The target is a PD-(D/E)XK nuclease superfamily protein from Fervidobacterium, possibly a single domain of it.

Target sequence: MVVEDESAGGRADVVVKMNGVVYVIELKVDKSAREALEQIKGKGYHEPFRGKEVYLVGISVSSKSGRVVKWALDQL

Starting nanobody, numbered sequentially along its chain: QVQLQESGGGLVQPGGSLRLSCAASGSVSLILIMGWYRQAPGKQREQVATIRIDGRAKYADSVKGRFTISRDNAKNTVYLQMNSLKPEDTAVYYCNAHSLSARVTLIDSWGQGTQVTVSS

Modelled complex:
Amino acid sequence: MVVEDESAGGRADVVVKMNGVVYVIELKVDKSAREALEQIKGKGYHEPFRGKEVYLVGISVSSKSGRVVKWALDQL
Amino acid sequence: QVQLQESGGGLVQPGGSLRLSCAASGSVSLILIMGWYRQAPGKQREQVATIRIDGRAKYADSVKGRFTISRDNAKNTVYLQMNSLKPEDTAVYYCNAHSLSARVTLIDSWGQGTQVTVSS
Repeated sequence: MVVEDESAGGRADVVVKMNGVVYVIELKVDKSAREALEQIKGKGYHEPFRGKEVYLVGISVSSKSGRVVKWALDQL
Repeated sequence: QVQLQESGGGLVQPGGSLRLSCAASGSVSLILIMGWYRQAPGKQREQVATIRIDGRAKYADSVKGRFTISRDNAKNTVYLQMNSLKPEDTAVYYCNAHSLSARVTLIDSWGQGTQVTVSS
């Protein structure tokens, strides 16, 4: 289930509300999952969800395989 | 399209142990959180335990110290070790997963449930 959301300074790749939990997800192709996670924090994609249970998810996808190869997870 | 298959339920005496397993299959790239919920007759479904992809677990107060959740990320499988079982643990136990598909779509998946009965 995908919910598009608008935040100050831009949009995360995916913002999903599921069972009272918010996932803010950023993807990078052939770049680090940590870099994706830091972009969420730096751009403030999570700010509209302050006060809720929020997971920030950085995802690295390989262009060669088309698959997720790394992840980084944080919680507010 | 993710399928969850539970196993390991059954009938056990008070004080006994059971180990539940739940394997995920289908078009899944990553499972962010897996967990176990239960529903006893006439009651609402309640969270028993969840475990994040990084291994951090949470437990309902009623099961702390008796139940242990674990996961095998290579097999996309979650386990619930249930020790010191009590009659009040009798319920249908459901597996739940929040996963990312190959297209990076978040999916909420539930198993069919497995019955756990604790009685003399």

All structures and binding effects here are computational predictions, and none was measured experimentally.

Round 1 combines two mutations in the binder, I to L at position 53 in CDR2 and R to S at position 103 in CDR3. I53 rests against the target's W71, while R103 has no lasting contact with the target. The double mutant is predicted to perform worse against the target than the starting design, which remains the incumbent. No reliable pose emerges, so there are no new contacts to inspect. Leucine branches at a different carbon from isoleucine and may fit the tryptophan less well, but either mutation could be responsible.

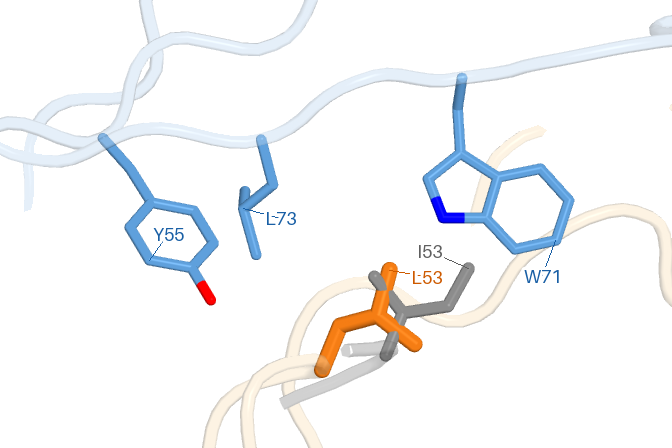
I to L at position 53 beside target residues Y55, W71 and L73, with the old side chain in gray, the new one in orange and the target's residues in blue. Throughout, dashed lines are the polar contacts of just the one model drawn; the text counts only contacts that most of the models share.

Round 2 changes H to L at position 98 and V to A at position 104, both in CDR3. H98 packs against the target's M18 and Y23 and hydrogen-bonds to its N19 and Y23, while V104 touches the target's L27. On this prediction, the pair would make binding weaker, and the incumbent stays. The variant's placement on the target is uncertain. A leucine side chain cannot form histidine's hydrogen bonds and alanine offers less surface than valine, but this round cannot separate the two effects.

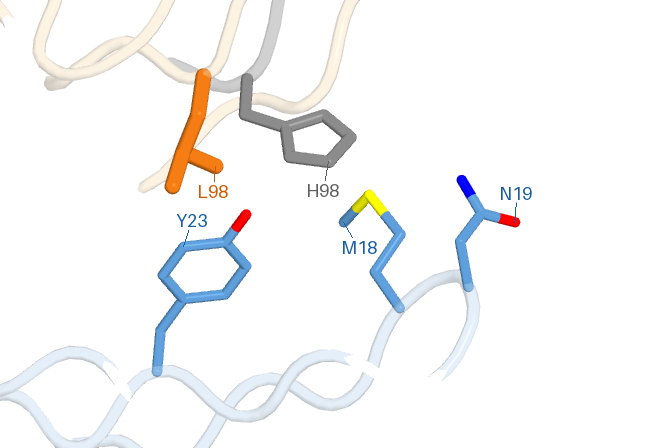
H to L at position 98, with target residues M18, N19 and Y23.

Round 3 makes L to I at position 30 in CDR1 and D to R at position 54 in CDR2. Both original residues lie against the target's W71. Following these mutations, the complex is predicted to be less stable, and neither is kept. The variant has no well-defined binding position. Altering a branched shape on one side of W71 and placing a longer, oppositely charged residue on another may disturb the fit around its ring.

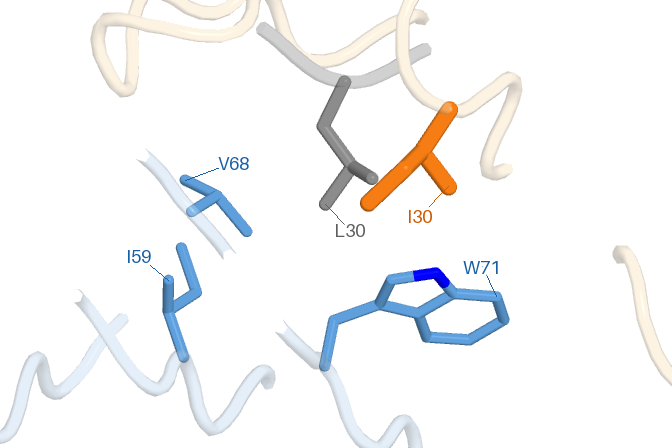
L to I at position 30, with target residues I59, V68 and W71.

Round 4 tries I to F at position 53 and L to Y at position 100 in CDR3. The binder's I53 contacts the target's W71, and its L100 contacts the target's I59. Once both are introduced, the modelled interaction weakens, leaving the starting design in place. There is no trustworthy pose to examine. The rings may be too bulky for these sites, although position 53 has now fared poorly with the same-sized leucine too, each time alongside another mutation.

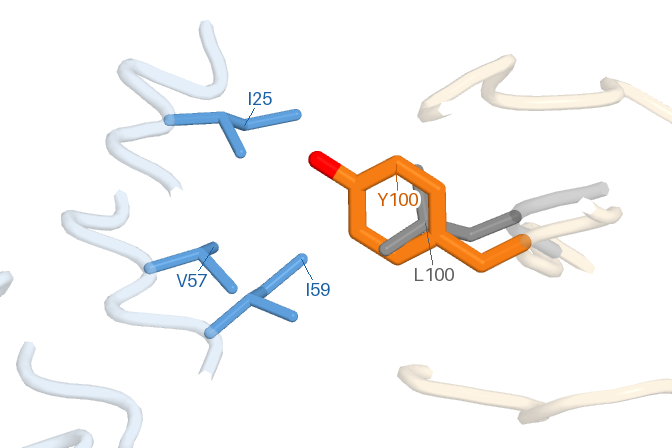
L to Y at position 100, with target residues I25, V57 and I59.

Round 5 changes L to G at position 30 and L to F at position 32, both in CDR1. L30 leans on the target's W71, and L32 on its Y23 and V57. This variant is classed as affinity-enhancing in the prediction and becomes the incumbent. G30 only grazes W71, but F32 packs against the target's V57, W71 and L73. Elsewhere, the backbone of the binder's S29 gains a hydrogen bond to W71, H98 reaches the target's V21 and L100 reaches its V68, while the binder's R52 loses contact with L73. Phenylalanine plausibly covers these hydrophobic strand residues better, and glycine may let the loop settle closer, but the gain belongs to the pair.

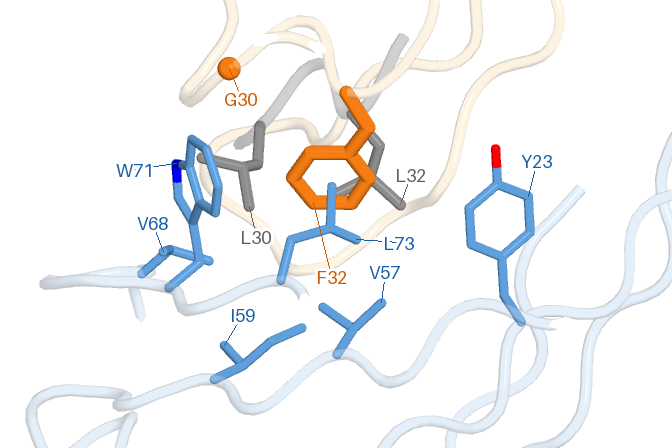
L to F at position 32 and L to G at position 30, with target residues Y23, V57, I59, V68, W71 and L73.

Round 6 makes a single mutation, L to A at position 106 in CDR3. The leucine sits against the target's V16, M18 and Y23. The predicted affinity is severely compromised, and the incumbent keeps L106. The alanine variant cannot be placed with confidence. A methyl group probably cannot span the nonpolar patch that leucine covers, which suggests that this side chain is an anchor.

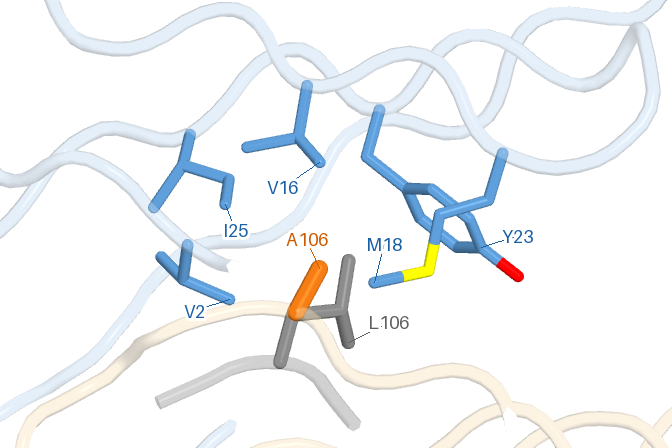
L to A at position 106, with the variant laid onto the earlier design's pose beside target residues V2, V16, M18, Y23 and I25.

Round 7 pairs S to T at position 101 with I to E at position 107, both in CDR3. S101 only brushes the target's V68, and I107 its M18. Against the target, this form is predicted to outperform the incumbent, and both mutations are carried forward. The new residues touch the target just as lightly as the old ones. The differences lie elsewhere: the binder's F32 adds contact with the target's Y23, I33 shifts from Y23 to the target's V21, and R52 gains a hydrogen bond to the target's Y55. A small adjustment of the whole pose may be responsible, since the mutated residues' own contacts do not explain the gain.

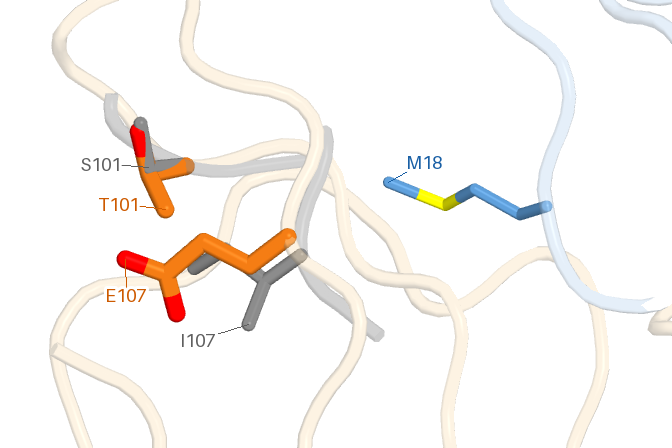
I to E at position 107 and S to T at position 101, with target residue M18.

Round 8 makes F to Y at position 32 and returns T to S at position 101. F32 lies among the target's Y23, V57, W71 and L73, while T101 skims its V68. On this prediction, the mutations would make binding much weaker, so both are dropped. No dependable pose is found. Serine was already present at position 101 in a well-placed design, so suspicion falls on the tyrosine, whose hydroxyl may be crowded or buried without a partner. The round does not isolate that effect.

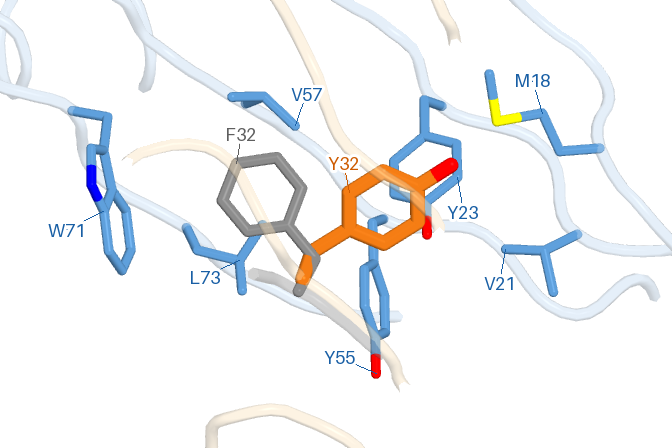
F to Y at position 32, with the variant laid onto the earlier design's pose beside target residues M18, V21, Y23, Y55, V57, W71 and L73.

Round 9 revisits V to A at position 104, this time alone. In the incumbent, V104 packs against the target's L27, I59, V61 and V68. Following the mutation, the computed complex is more stable, and the variant takes over as incumbent. A104 makes only glancing contact with the same residues. Less contact does not itself explain a gain, though the smaller side chain may relieve crowding and let CDR3 seat more comfortably. This points to the mutation at position 98 as the likelier problem in round 2, with the caveat that the rest of the binder has since changed.

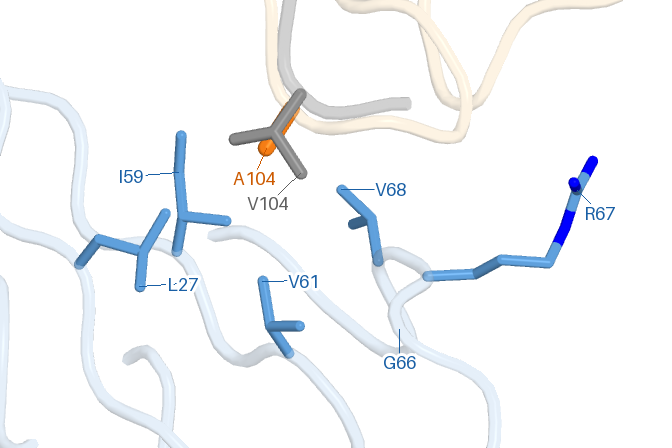
V to A at position 104, with target residues L27, I59, V61, G66, R67 and V68.

Round 10 changes V to I at position 28 in CDR1, where the valine makes no consistent contact with the target. Once isoleucine is introduced, the predicted interaction strengthens, and I28 joins the incumbent. It stays clear of the target too, so contacts offer no explanation. An indirect effect on the shape of CDR1 is possible.

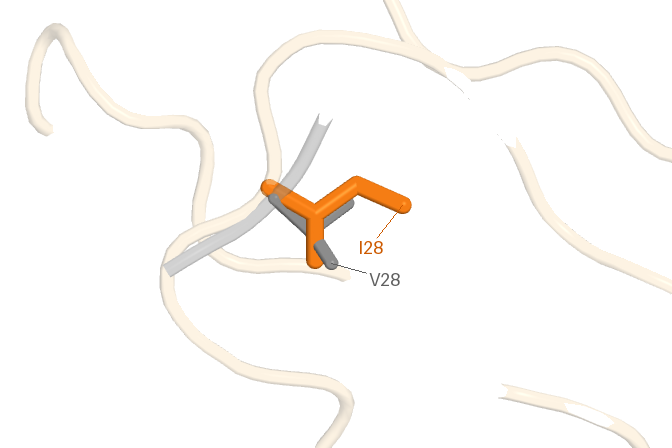
V to I at position 28, with no target residue close enough to be drawn.

Round 11 makes H to D at position 98. The histidine now packs against the target's M18, V21 and Y23 and hydrogen-bonds to its N19 and Y23. The prediction marks this variant as affinity-lowering, and H98 stays. D98 keeps its packing and hydrogen bond with Y23 and forms a salt bridge with the target's K17, but gives up M18, V21 and N19.

The neighbors rearrange as well. The binder's Y37 replaces its N96 in hydrogen-bonding to N19, D108 reaches K17, and L106 trades the target's V16 and M18 for V15. The new salt bridge apparently cannot repay the lost packing. Histidine offers both a flat ring and hydrogen bonding, a combination that neither aspartate nor leucine supplies.

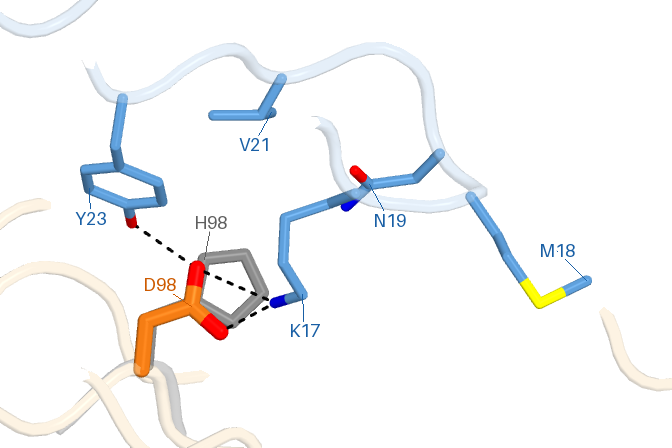
H to D at position 98, with target residues K17, M18, N19, V21 and Y23.

Round 12 tries I to L at position 33 in CDR1, where the isoleucine rests on the target's V21 and Y55. The predicted affinity is essentially unaltered, and the incumbent retains I33. L33 makes only light contact with the target's V21, Y23 and Y55. Close packing at this position seems to contribute little.

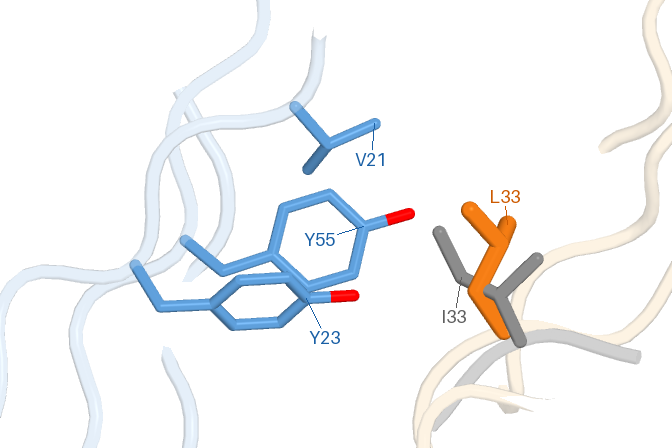
I to L at position 33, with target residues V21, Y23 and Y55.

Round 13 changes L to I at position 106. The leucine currently contacts the target's V16, M18, Y23 and I25. Against the target, the isoleucine form is predicted to perform worse than the incumbent and is set aside. I106 holds on to M18, Y23 and I25 but no longer reaches V16. Together with the larger loss for alanine, this suggests that the patch needs both leucine's bulk and its branching farther from the backbone.

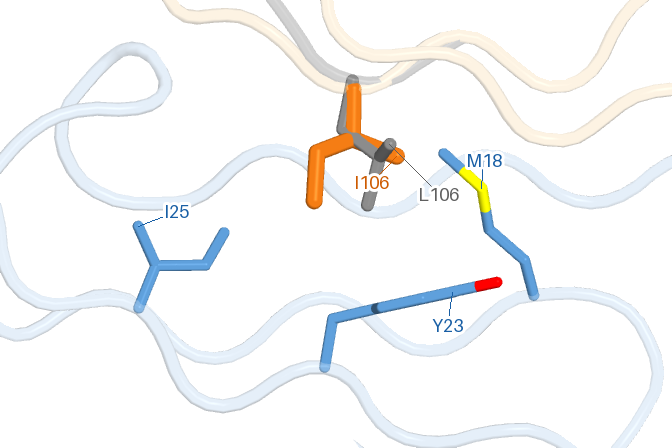
L to I at position 106, with the old binder laid onto the new pose beside target residues M18, Y23 and I25.

Round 14 combines S to H at position 27 with F to W at position 32, both in CDR1. The binder's S27 hydrogen-bonds to the target's R67, and F32 packs against its Y23, V57, W71 and L73. On this prediction, the pair would weaken binding, so the incumbent stands. H27 loses the hydrogen bond and hardly meets R67, while W32 touches the same residues as phenylalanine. The missing bond could account for the decline, as could a larger ring that finds no new partners.

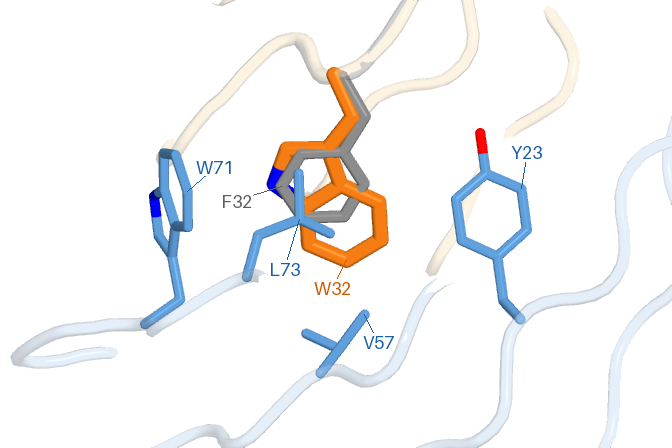
F to W at position 32, with target residues Y23, V57, W71 and L73.

Round 15 makes A to Q at position 102 in CDR3. The alanine's backbone hydrogen-bonds to the backbone of the target's V68. Following the mutation, the modelled complex is about equally stable, and A102 is retained. Q102 preserves the backbone bond and adds a hydrogen bond to the target's R67. That addition may be worth little because it must compete with water and restrain flexible side chains.

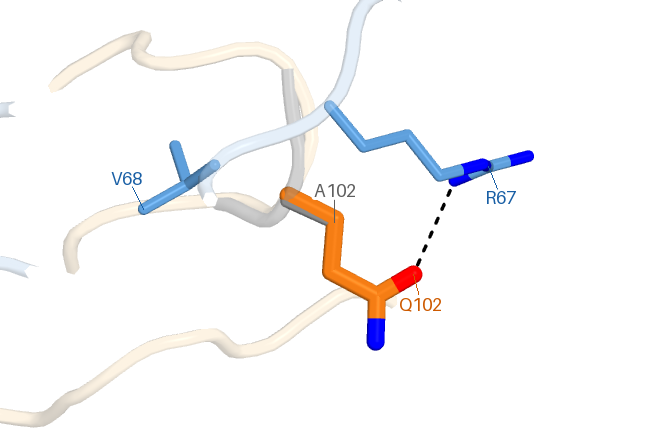
A to Q at position 102, with target residues R67 and V68.

Round 16 pairs I to R at position 33 with E to D at position 107. I33 contacts the target's V21 and Y55, while E107 is only marginally in touch with its M18. Once both are introduced, the predicted interaction remains much the same, and the incumbent is unchanged. R33 keeps V21, loses Y55 and forms a salt bridge with the target's E53, while D107 remains peripheral. The binder's H98 adds packing against the target's N19, and N96 loses its hydrogen bond to that residue. The gains and losses may roughly cancel, consistent with the tolerance position 33 showed for leucine.

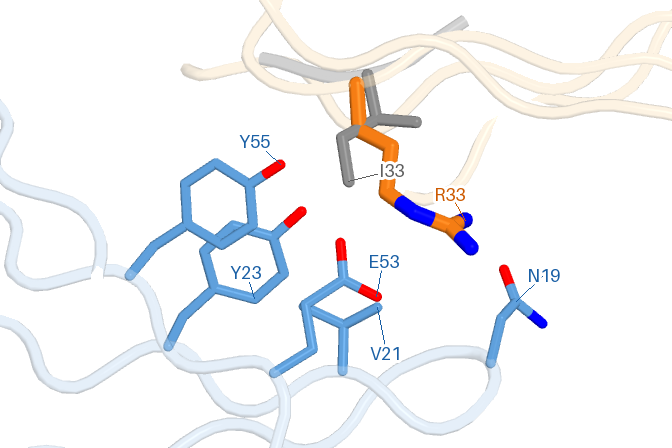
I to R at position 33, with target residues N19, V21, Y23, E53 and Y55.

The best design overall is the incumbent from round 10. It carries V to I at position 28, L to G at position 30, L to F at position 32, S to T at position 101, V to A at position 104 and I to E at position 107. It is predicted to bind far better than the starting design, with a confidently modelled interface.

Final sequence: QVQLQESGGGLVQPGGSLRLSCAASGSISGIFIMGWYRQAPGKQREQVATIRIDGRAKYADSVKGRFTISRDNAKNTVYLQMNSLKPEDTAVYYCNAHSLTARATLEDSWGQGTQVTVSS

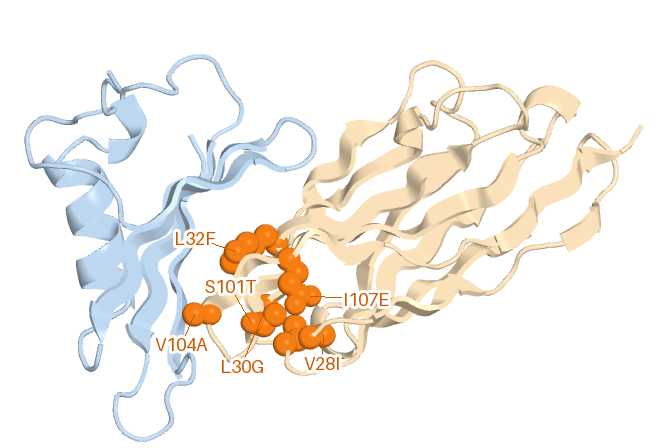
The whole final complex, with the target in pale blue, the binder in pale orange and the side chains that differ from the start as orange spheres.

The predictions favor a binder that covers the target's hydrophobic strands with closely fitted side chains. Binder position 106 prefers leucine against the target's V16, M18, Y23 and I25. Position 98 prefers histidine, which packs on the target's M18, V21 and Y23 while hydrogen-bonding to N19 and Y23. Phenylalanine at position 32, accompanied by glycine at 30, spans the target's Y23, V57, W71 and L73. The aliphatic I53 and L100 add packing around the target's W71, while position 104 does better with alanine than with valine.

Polar contacts surround this core in the model. The binder's S27 bonds to the target's R67, R52 to Q75, N96 to N19 and K58 to E53, and the backbones of binder residues S29 and A102 bond to the target's W71 and V68, respectively. Positions 33 and 102 tolerate the substitutions tried, but added polar contacts there bring no clear predicted gain.

The predictions argue against shrinking or reshaping L106 and against trading the ring of H98 for a salt bridge. They also discourage larger rings at position 32, aromatic residues at 53 and 100, and loss of the hydrogen bond at 27, though those warnings rest on paired mutations and are less certain.